A binder for this site on a sortase from Pseudomonadota faces a mixed chemical problem. The strands and loops of the site put isoleucines, which need nonpolar cover, among lysines, glutamates and amides, which need polar partners when they give up water.

Target sequence: MSKSFLFGIIGITTFAYGAYLPIKAELAQYLIQSAWNVSNSTGYQVKPWNWMDSHPVMRLSSTKHDQDLIVLSGDTGNVLAFGPGYNVETNYPGHNGTTLISGHRDTHFSFLQEISIGDEFKLDSILDNNDYIYEVSNIKIIDSDQQDISTSNNQSELKLVTCYPFNALIAGGSLRYVVTAALVLD

Starting antibody Fv: VH: EVKLEESGGGLVQPGGSMKLSCAASGFDVSDYRMNWVRQSPEKGLEWVAEIGKTPTREAIYYAESVKERFTILRDDSKSSVYLQMNSLRAEDTGIYYCSRLTVNYDPEQTLIMDVWGAGTTVTVSS VL: DIQMTQSPTSLSASVGETVTITCRTSENIEDDLTWYQQKQGKSPQVLVYNANDLEDGVPSRFSGSGSGTQYSLKINSLQPEDFGTYYCQHSYYPPFTFGGGTKLEIK

Here is the predicted structure of the unmutated complex.
């Protein structure tokens, strides 16, 4: 077997593998957006694909930071690969208490490094068929090995959580960047 | 230089009205949350009112003790904040400060009152 | 509204002593606490923000501590210029209320 033929097979295989992941990621995001649109318009809960153990629950947006994200139910690692994840053990948006959403610092929640106190988020929820405005009130860095992320029973708040630092080369650090936003009442 | 200067205080009878002014210089007042804080010997510092920054939205907050009697206003074209005080009571007597609320970065973010005026005295007495 | 309970209301101490002022909050404020110093006839000035961070130019004999609903300001080796009134304030959610103050007097 000639060396040229073998190098050709290796080159084609490497290129095909490299193209597969970006295409799969784009298809996943299209299906997630489609599932949100159907769920929001019909009231039926829709999975993006049949074997996904999650479904859209909220839409998180910021006009100032050009963000429009579909939030999925649950915050496990396999969910967070596809989008921000709602911690289902926390309160619904708009209710007294904390709503906690997690995301990866290098993908969906990378924009958090540009957030300042006073910035606003819109949160559209199919959990109670309402939309809410939240205003950032503080930004903290916590060590998850030393303490849990605080939650409130008395304040209606949104917490957006990602890993810190944003520029880390090594995964698995214990620091978390926590953006807390208060519900805006009309 | 960044500066706040209050004016409009004085003697007023119970039930009367008074309007305080706060003139800002050295910064764009529309970029900041602005506050009124009063001080009396009995209560020390007591937060009174806050007005949010323009143009994001106007968020206005009042202390429960002054709610529906006081109105905080801003006029960004005059670099000024106002406090309209109606139905004044003896317990409203004190020194009234205007303060600027700003974000202190480190890489955490928190709000502090970094600039205060010298205050203007309001006396509510028969 | 978050209630801020500051103690003691007044405190007498001699130069060189160490004093501690406390601030309790009605709910968790996630270290969004600022300590102010007010000298007689002056407006308040920031000493400590974010519960334990010293403002630029503040002597290292001042320190803040605490978390959750309990916070403290400690002043080591009091100096004559430290006498005055001290206030805590939270900045977690509006309204951003103050503690009742602690008047620190020379003994």
């Amino acid at each position: 077997m000639s060396k040229s033929f073998l190098f050709g097979i290796i080159g084609i295989t490497t290129f095909a593998y490299g193209a597969y992941l970006p295409i799969k990621a784009e298809l996943a995001q299209y299906l997630i957006q489609s599932a949100w649109n159907v769920s929001n318009s019909t009231g039926y809960q829709v999975k993006p694909w049949n074997w996904m153990d999650s479904h859209p629950v909220m839409r998180l947006s910021s006009t100032k930071h050009d963000q429009d994200l579909i939030v999925l139910s649950g915050d496990t690692g396999n969910v967070l690969a596809f989008g921000p994840g709602y911690n289902v053990e926390t309160n619904y948006p708009g209710h007294n208490g904390t709503t906690l959403i997690s995301g990866h610092r290098d993908t969906h929640f990378s924009f958090l490094q540009e957030i300042s106190i006073g910035d606003e988020f819109k949160l559209d929820s199919i959990l109670d068929n309402n939309d809410y405005i939240y205003e950032v009130s503080n930004i903290k860095i916590i060590d998850s090995d030393q303490q849990d992320i605080s939650t409130s029973n008395n304040q209606s708040e949104l917490k957006l959580v990602t890993c810190y630092p944003f520029n880390a080369l090594i995964a698995g650090g214990s620091l978390r960047y926590v953006v807390t936003a208060a519900l805006v009442l009309d | 230089e960044v500066k706040l200067e209050e004016s409009g205080g004085g003697l007023v009878q119970p039930g009367g009205s008074m309007k305080l002014s706060c003139a800002a210089s050295g910064f764009d007042v529309s970029d900041y949350r602005m506050n009124w804080v009063r001080q009396s010997p009995e209560k020390g510092l007591e937060w009174v009112a806050e007005i949010g920054k323009t143009p994001t939205r106007e968020a206005i907050y009042y202390a429960e003790s002054v709610k529906e009697r006081f109105t905080i206003l801003r006029d960004d074209s005059k670099s000024s904040v106002y406090l309209q005080m109606n139905s004044l009571r003896a317990e409203d007597t004190g020194i009234y400060y205007c303060s600027r609320l700003t974000v202190n970065y480190d890489p955490e973010q928190t709000l502090i009152m970094d600039v205060w005026g010298a205050g203007t005295t309001v006396t509510v007495s028969s | 509204d978050i209630q801020m309970t500051q103690s003691p209301t007044s405190l007498s101490a001699s130069v060189g002593e160490t004093v501690t002022i406390t601030c309790r909050t009605s709910e968790n404020i996630e270290d969004d606490l600022t300590w102010y110093q007010q000298k007689q006839g002056k407006s308040p000035q920031v000493l400590v923000y974010n519960a334990n961070d010293l403002e630029d130019g503040v002597p290292s004999r001042f320190s803040g501590s605490g978390s959750g609903t309990q916070y403290s300001l400690k002043i080591n080796s009091l100096q004559p210029e430290d006498f005055g009134t001290y206030y805590c304030q939270h900045s977690y959610y509006p309204p951003f209320t103050f503690g009742g103050g602690t008047k620190l007097e020379i003994k």

The structures and binding effects described here, however plausible, are computed and have not been measured. Binder residues are marked HC (heavy chain) or LC (light chain), and unmarked residues are the target's. Numbering is sequential along each chain. Each trial alters the reference, the best design so far.

Trial 1. Is binding lost with HC Leu111Tyr/LC Tyr93Ser?

Result: Yes, predicted binding declines sharply. In the reference, HC Leu111 in CDR-H3 rests against Ile117, and LC Tyr93 in CDR-L3 against Gln155. The variant cannot be placed reliably on the target, and the effects of the two changes cannot be separated.

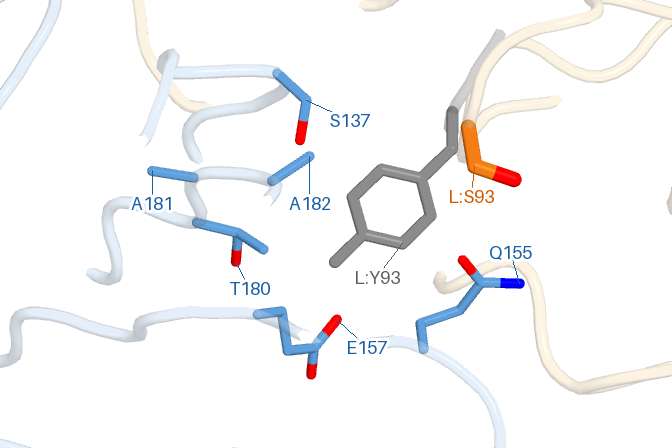
LC Tyr93Ser overlaid on the reference pose near Gln155 and Glu157, with the old side chain gray, the new one orange and target residues blue. These views use one predicted model apiece and draw its polar contacts as dashes; the description keeps to bonds found in a majority of the models.

Trial 2. Would you say HC Leu111Tyr/LC Glu30Asp pushes affinity up or down?

Result: Far down, in the prediction. LC Glu30 in CDR-L1 originally forms a salt bridge with Lys159. Aspartate keeps that charge, but the variant's binding position is uncertain. Suspicion falls on HC Leu111Tyr, common to both trials, whose ring may be too bulky beside Ile117.

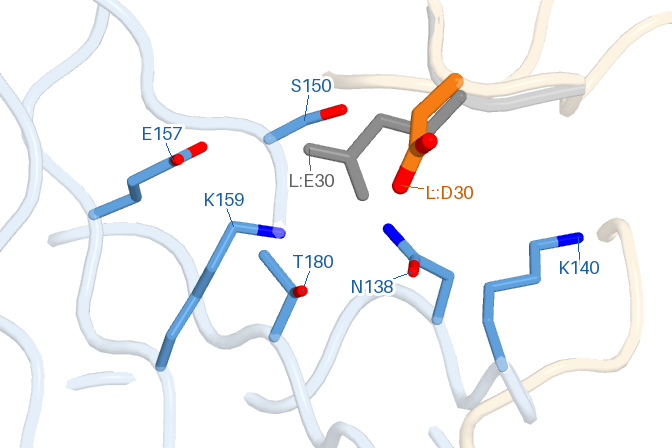
LC Glu30Asp overlaid on the reference pose, near Asn138, Ser150 and Lys159.

Trial 3. What would you expect LC Glu30Asp alone to do to binding?

Result: Probably strengthen it greatly, by the computation, and this becomes the reference. The shorter acid keeps the Lys159 salt bridge and trades packing against Ser150 for hydrogen bonds to Ser150 and Asn138, though it remains near the like-charged Glu157. Its reach seems to suit this polar cluster. The comparison also pins the previous loss on HC Leu111Tyr.

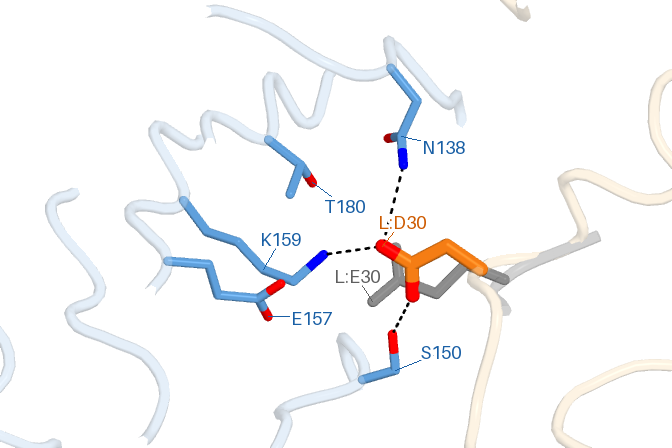
LC Glu30Asp among Asn138, Ser150, Glu157 and Lys159.

Trial 4. Does LC Asp31Gly give better affinity than the reference has?

Result: No, much poorer predicted affinity. LC Asp31 only grazes Lys140, and glycine makes no lasting contact. The binder shifts, and LC Asp30 loses its hydrogen bond to Asn138. Glycine may loosen CDR-L1, or the acid may have offered a useful attraction to the lysine.

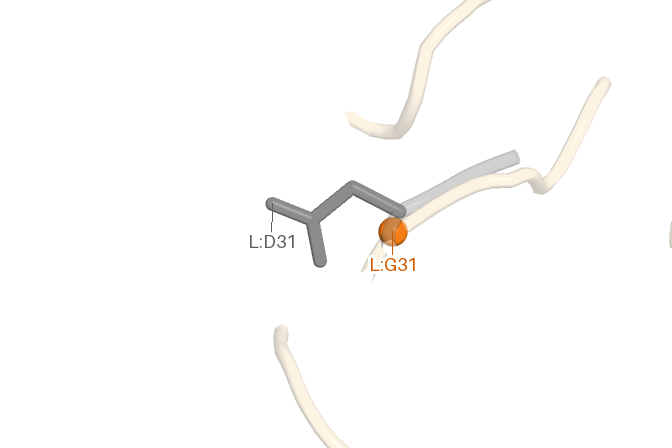
LC Asp31Gly, with the earlier binder overlaid on the new pose and no target residue near enough to draw.

Trial 5. Is HC Leu111Ile harmful or helpful?

Result: Very harmful, the prediction suggests. Leucine lies against Ile117, whereas the isoleucine variant has no dependable binding position. Since the two match in size and are both nonpolar, shape probably matters here: isoleucine branches closer to the backbone.

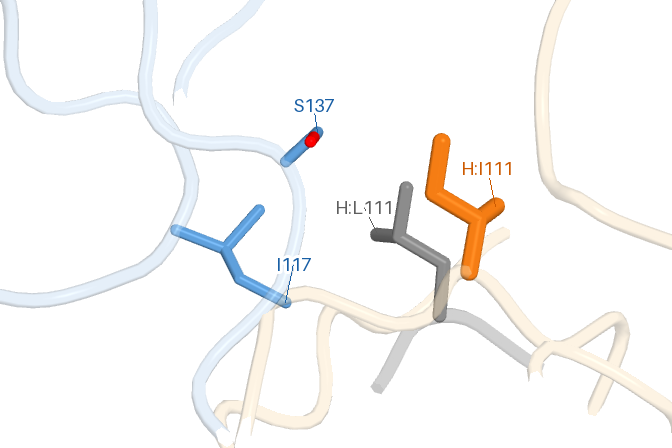
HC Leu111Ile overlaid on the reference pose, beside Ile117 and Ser137.

Trial 6. Is binding lost with HC Gln109Trp?

Result: Yes, modelled binding falls steeply. HC Gln109 in CDR-H3 hydrogen-bonds to the backbones of Ile115 and Ile117, nestles against Ser116, Ile117 and Ile139, and pairs its own backbone with that of Ile139. No trustworthy complex emerges with tryptophan, which probably cannot fit this space or replace the amide's bonds.

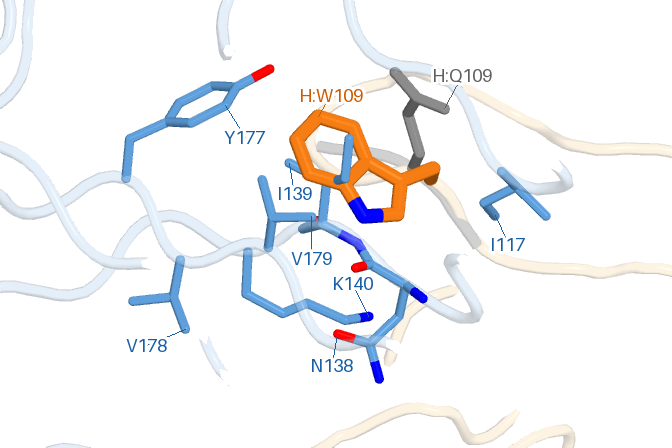
HC Gln109Trp overlaid on the reference pose, near Ile117, Ile139 and Tyr177.

Trial 7. In your opinion, does LC Tyr93Leu move affinity up or down?

Result: Down, as computed. Leucine keeps the contact with Gln155 and adds Ala182. New hydrogen bonds reach Glu135 and Ser152 elsewhere, but LC Asp30 loses Asn138, and HC Arg57 in CDR-H2 leaves Val184. Tyrosine may hold the light chain in a more favorable position.

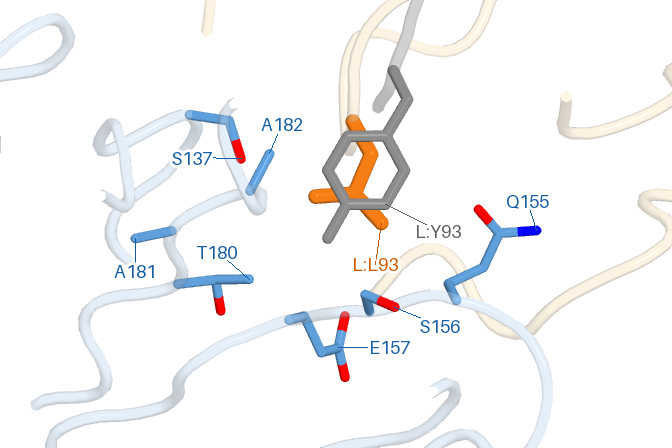
LC Tyr93Leu beside Gln155, Glu157 and Ala182.

Trial 8. What, if anything, should HC Pro107Ile/HC Glu108Val do to binding?

Result: It is expected to weaken it greatly. Both original CDR-H3 residues cover Ile141, and HC Glu108 also lies along Lys140 and hydrogen-bonds to the Ile141 backbone. The variant's placement is unresolved. Losing proline's rigidity or glutamate's hydrogen bond could each be responsible.

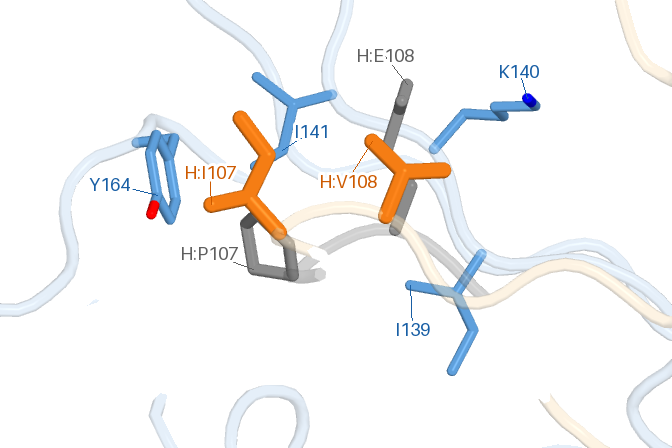
HC Pro107Ile/HC Glu108Val near Lys140, Ile141 and Tyr164.

Trial 9. Does HC Pro107Ile/LC Tyr93Ser improve on the affinity of the reference?

Result: No, computed affinity is far poorer. Isoleucine still meets Ile141, but serine hardly reaches Gln155, where tyrosine lay. Although LC Glu27 gains a hydrogen bond to Gln155, LC Asp30 loses its bond to Asn138. Either change may contribute.

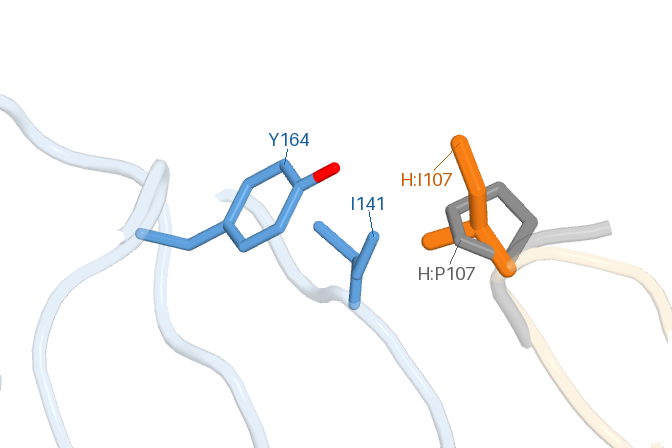
HC Pro107Ile beside Ile141 and Tyr164.

Trial 10. Is HC Arg33Tyr/LC Tyr93Leu harmful or helpful?

Result: Strongly harmful to predicted binding. At HC position 33 in CDR-H1, a salt bridge to Glu135 becomes a hydrogen bond with packing, while LC Leu93 touches Gln155, Glu157 and Ala182. The binder moves, and LC Asp30 and LC Asp32 each lose an interaction with Asn138. The drop exceeds that for LC Tyr93Leu alone, suggesting that HC Arg33Tyr adds a cost.

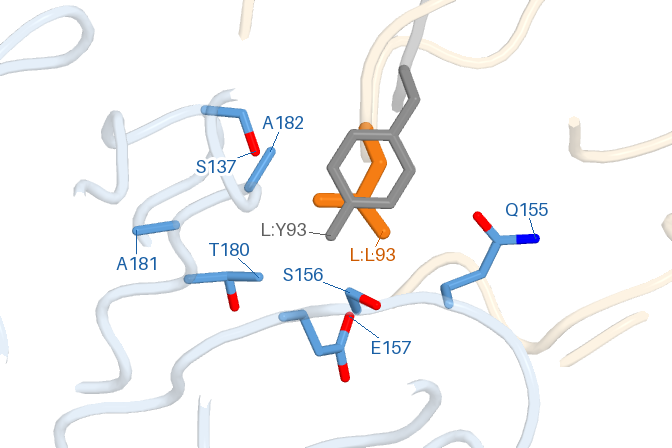
LC Tyr93Leu with Gln155, Glu157 and Ala182 around it.

Trial 11. Is binding lost with HC Tyr105Gly/LC Asp53Thr?

Result: No, predicted binding improves, and both changes join the reference. HC Tyr105 in CDR-H3 only brushes Ser116, while its replacement has no stable target contact, nor has either residue at LC position 53 in CDR-L2. Elsewhere, LC Glu27 gains packing and a hydrogen bond with Asn154, while the HC Arg33 salt bridge and the HC Gln109 bond to Ile115 disappear. These contacts do not clearly explain the gain, and neither change can be credited alone.

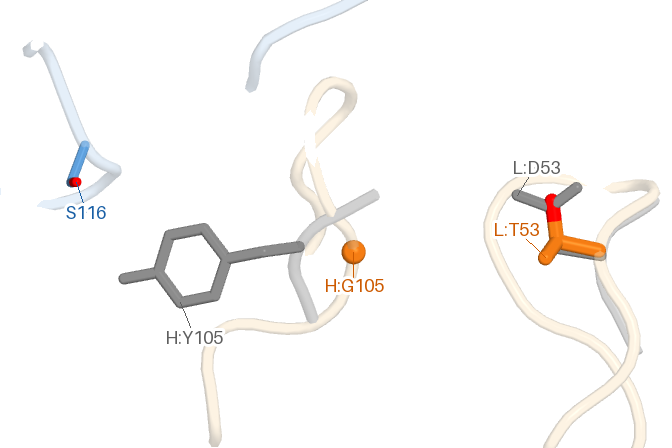
HC Tyr105Gly/LC Asp53Thr, shown with Ser116.

Trial 12. Which way do you think HC Thr110Phe pushes affinity?

Result: Steeply down, as modelled. Threonine in CDR-H3 skims Ile117 and Lys140, whereas phenylalanine presses against Lys140. HC Gln109 regains its Ile115 bond, and LC Asp30 gains a backbone hydrogen bond with Lys140 but loses Asn138. The ring may crowd the polar network around the lysine.

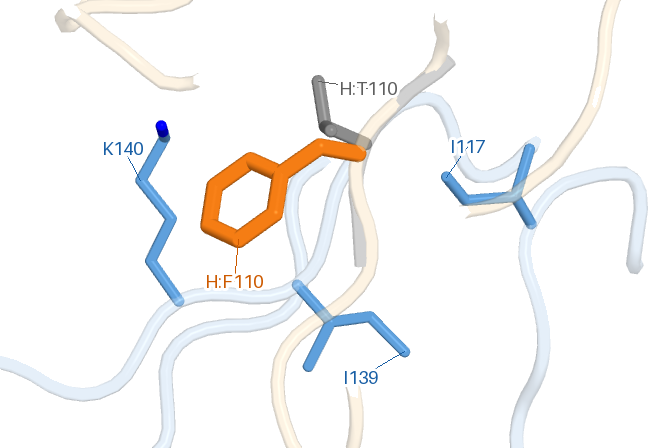
HC Thr110Phe near Ile117, Ile139 and Lys140.

Trial 13. What effect on binding would you expect from LC Asp30Glu/LC Thr53Asp?

Result: Probably a weakening, by the prediction. Both changes restore starting residues. Glutamate keeps aspartate's links to Asn138 and Lys159 and adds Ser150, while LC position 53 still has no stable partner, so the contacts do not explain the loss. It agrees with the earlier preference for LC Asp30, though either reversal could matter.

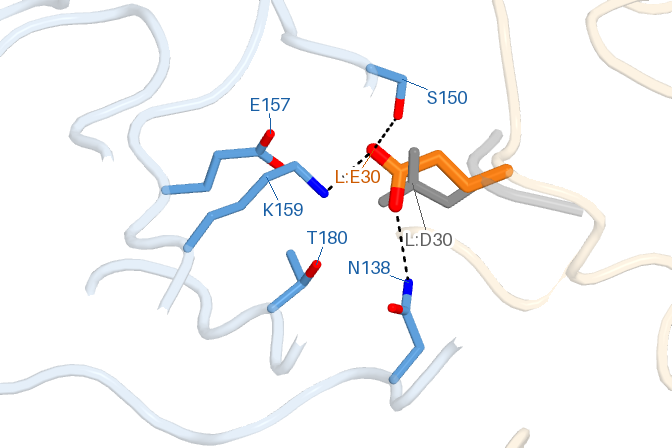
LC Asp30Glu among Asn138, Ser150, Glu157 and Lys159.

Trial 14. Does LC Tyr92Asn give higher affinity than the reference?

Result: No, far lower modelled affinity. This CDR-L3 tyrosine hydrogen-bonds to Glu157. With asparagine the binder shifts, the new residue bonds to Asn138 and pairs backbones with Ile141, and LC Asp30 loses Asn138. Tyrosine's long reach may help keep the light chain aligned.

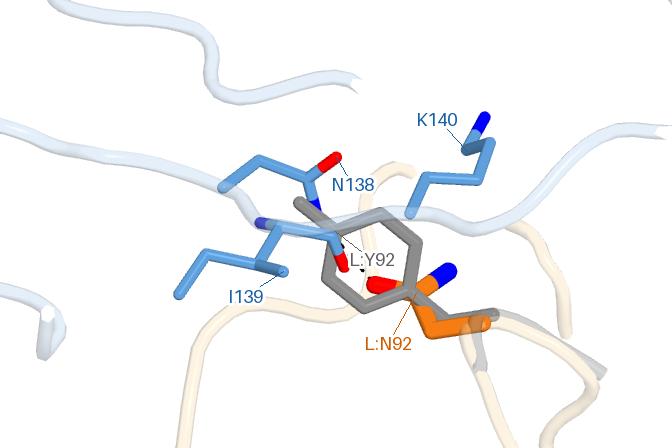
LC Tyr92Asn near Asn138, Ile139 and Lys140, with the earlier binder overlaid on the new pose.

Trial 15. Does HC Val103Phe harm or help?

Result: It apparently harms predicted binding a great deal. Valine in CDR-H3 sits against Ile117, and phenylalanine covers Ser116 as well. However, the binder is displaced, separating LC Glu27 from Asn154 and breaking the LC Asp30 bond to Asn138. The extra bulk seems to buy local contact at the light chain's expense.

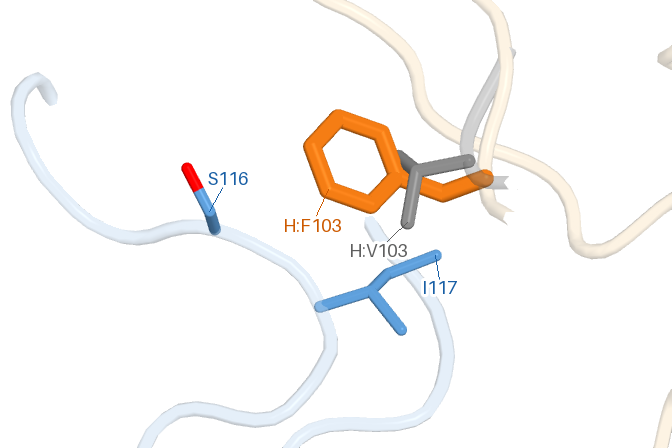
HC Val103Phe beside Ser116 and Ile117.

Trial 16. Is binding lost with HC Pro107Ile/HC Glu108Gly?

Result: Yes, computed binding drops heavily. The original pair holds Lys140 and Ile141, and the variant yields no reliable arrangement. Removing proline while introducing glycine may leave CDR-H3 too flexible, besides deleting glutamate's side chain.

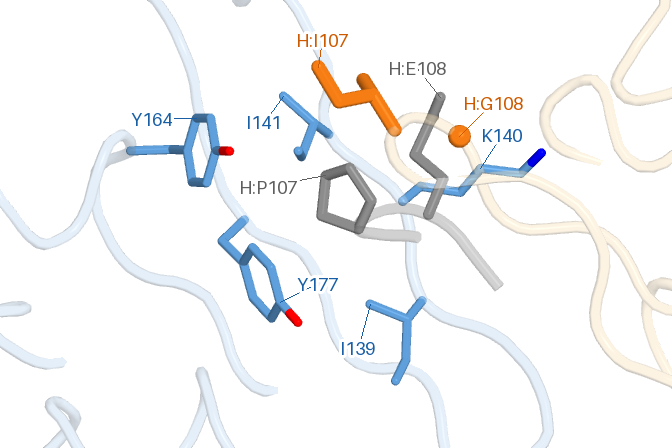
HC Pro107Ile/HC Glu108Gly near Lys140, Ile141, Tyr164 and Tyr177.

Trial 17. Would you expect HC Val103Phe/LC Asn28Ser to send affinity up or down?

Result: Far down, according to the prediction. In the reference, HC Val103 meets Ile117, and LC Asn28 in CDR-L1 has only a glancing contact with Ser150. The new complex is too uncertain to interpret. HC Val103Phe is already costly alone, and the serine does not rescue it.

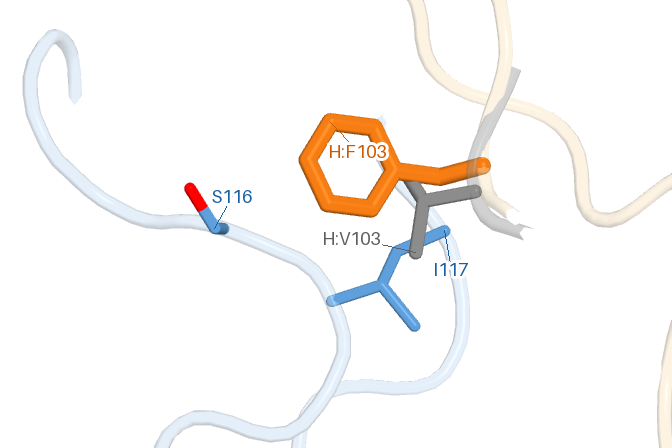
HC Val103Phe, shown with Ser116 and Ile117.

The best design overall comes from trial 11. It carries HC Tyr105Gly/LC Glu30Asp/LC Asp53Thr, has a confidently modelled interface, and is predicted to bind far better than the starting Fv.

Final sequence: VH: EVKLEESGGGLVQPGGSMKLSCAASGFDVSDYRMNWVRQSPEKGLEWVAEIGKTPTREAIYYAESVKERFTILRDDSKSSVYLQMNSLRAEDTGIYYCSRLTVNGDPEQTLIMDVWGAGTTVTVSS VL: DIQMTQSPTSLSASVGETVTITCRTSENIDDDLTWYQQKQGKSPQVLVYNANTLEDGVPSRFSGSGSGTQYSLKINSLQPEDFGTYYCQHSYYPPFTFGGGTKLEIK

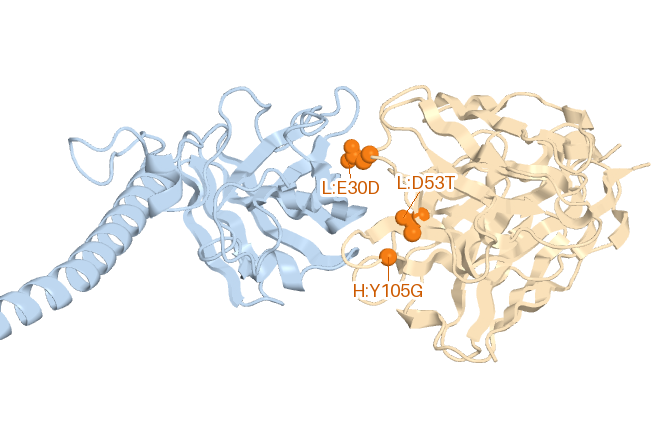
The whole final complex, with the target pale blue, the binder pale orange and side chains that differ from the start as orange spheres.

Against this target, the predictions favor a closely fitted CDR-H3 alongside a polar light-chain surface. Ile117 is best served by the modest nonpolar side chains of HC Val103 and HC Leu111. HC Pro107 and HC Glu108, changed only in combinations, cover Ile141, while the HC Glu108 acid and HC Gln109 amide bond to target backbone.

On the light chain, they favor the short acid LC Asp30 between Asn138 and Lys159, aspartate over glycine at LC position 31, and tyrosines at LC positions 92 and 93 for Glu157 and Gln155. LC Asp32 and LC Asn50 engage Lys140, and LC Glu27 engages Asn154, though no trial varies them. HC Gly105 and LC Thr53 are favored as a pair, without direct contact.

The predictions argue against the aromatic replacements tried at HC positions 103, 109, 110 and 111, isoleucine at HC position 111, and smaller residues in place of the CDR-L3 tyrosines. Added local contact is a poor guide here, since several variants gain it, lose the LC Asp30 bond to Asn138, and are predicted to bind more weakly.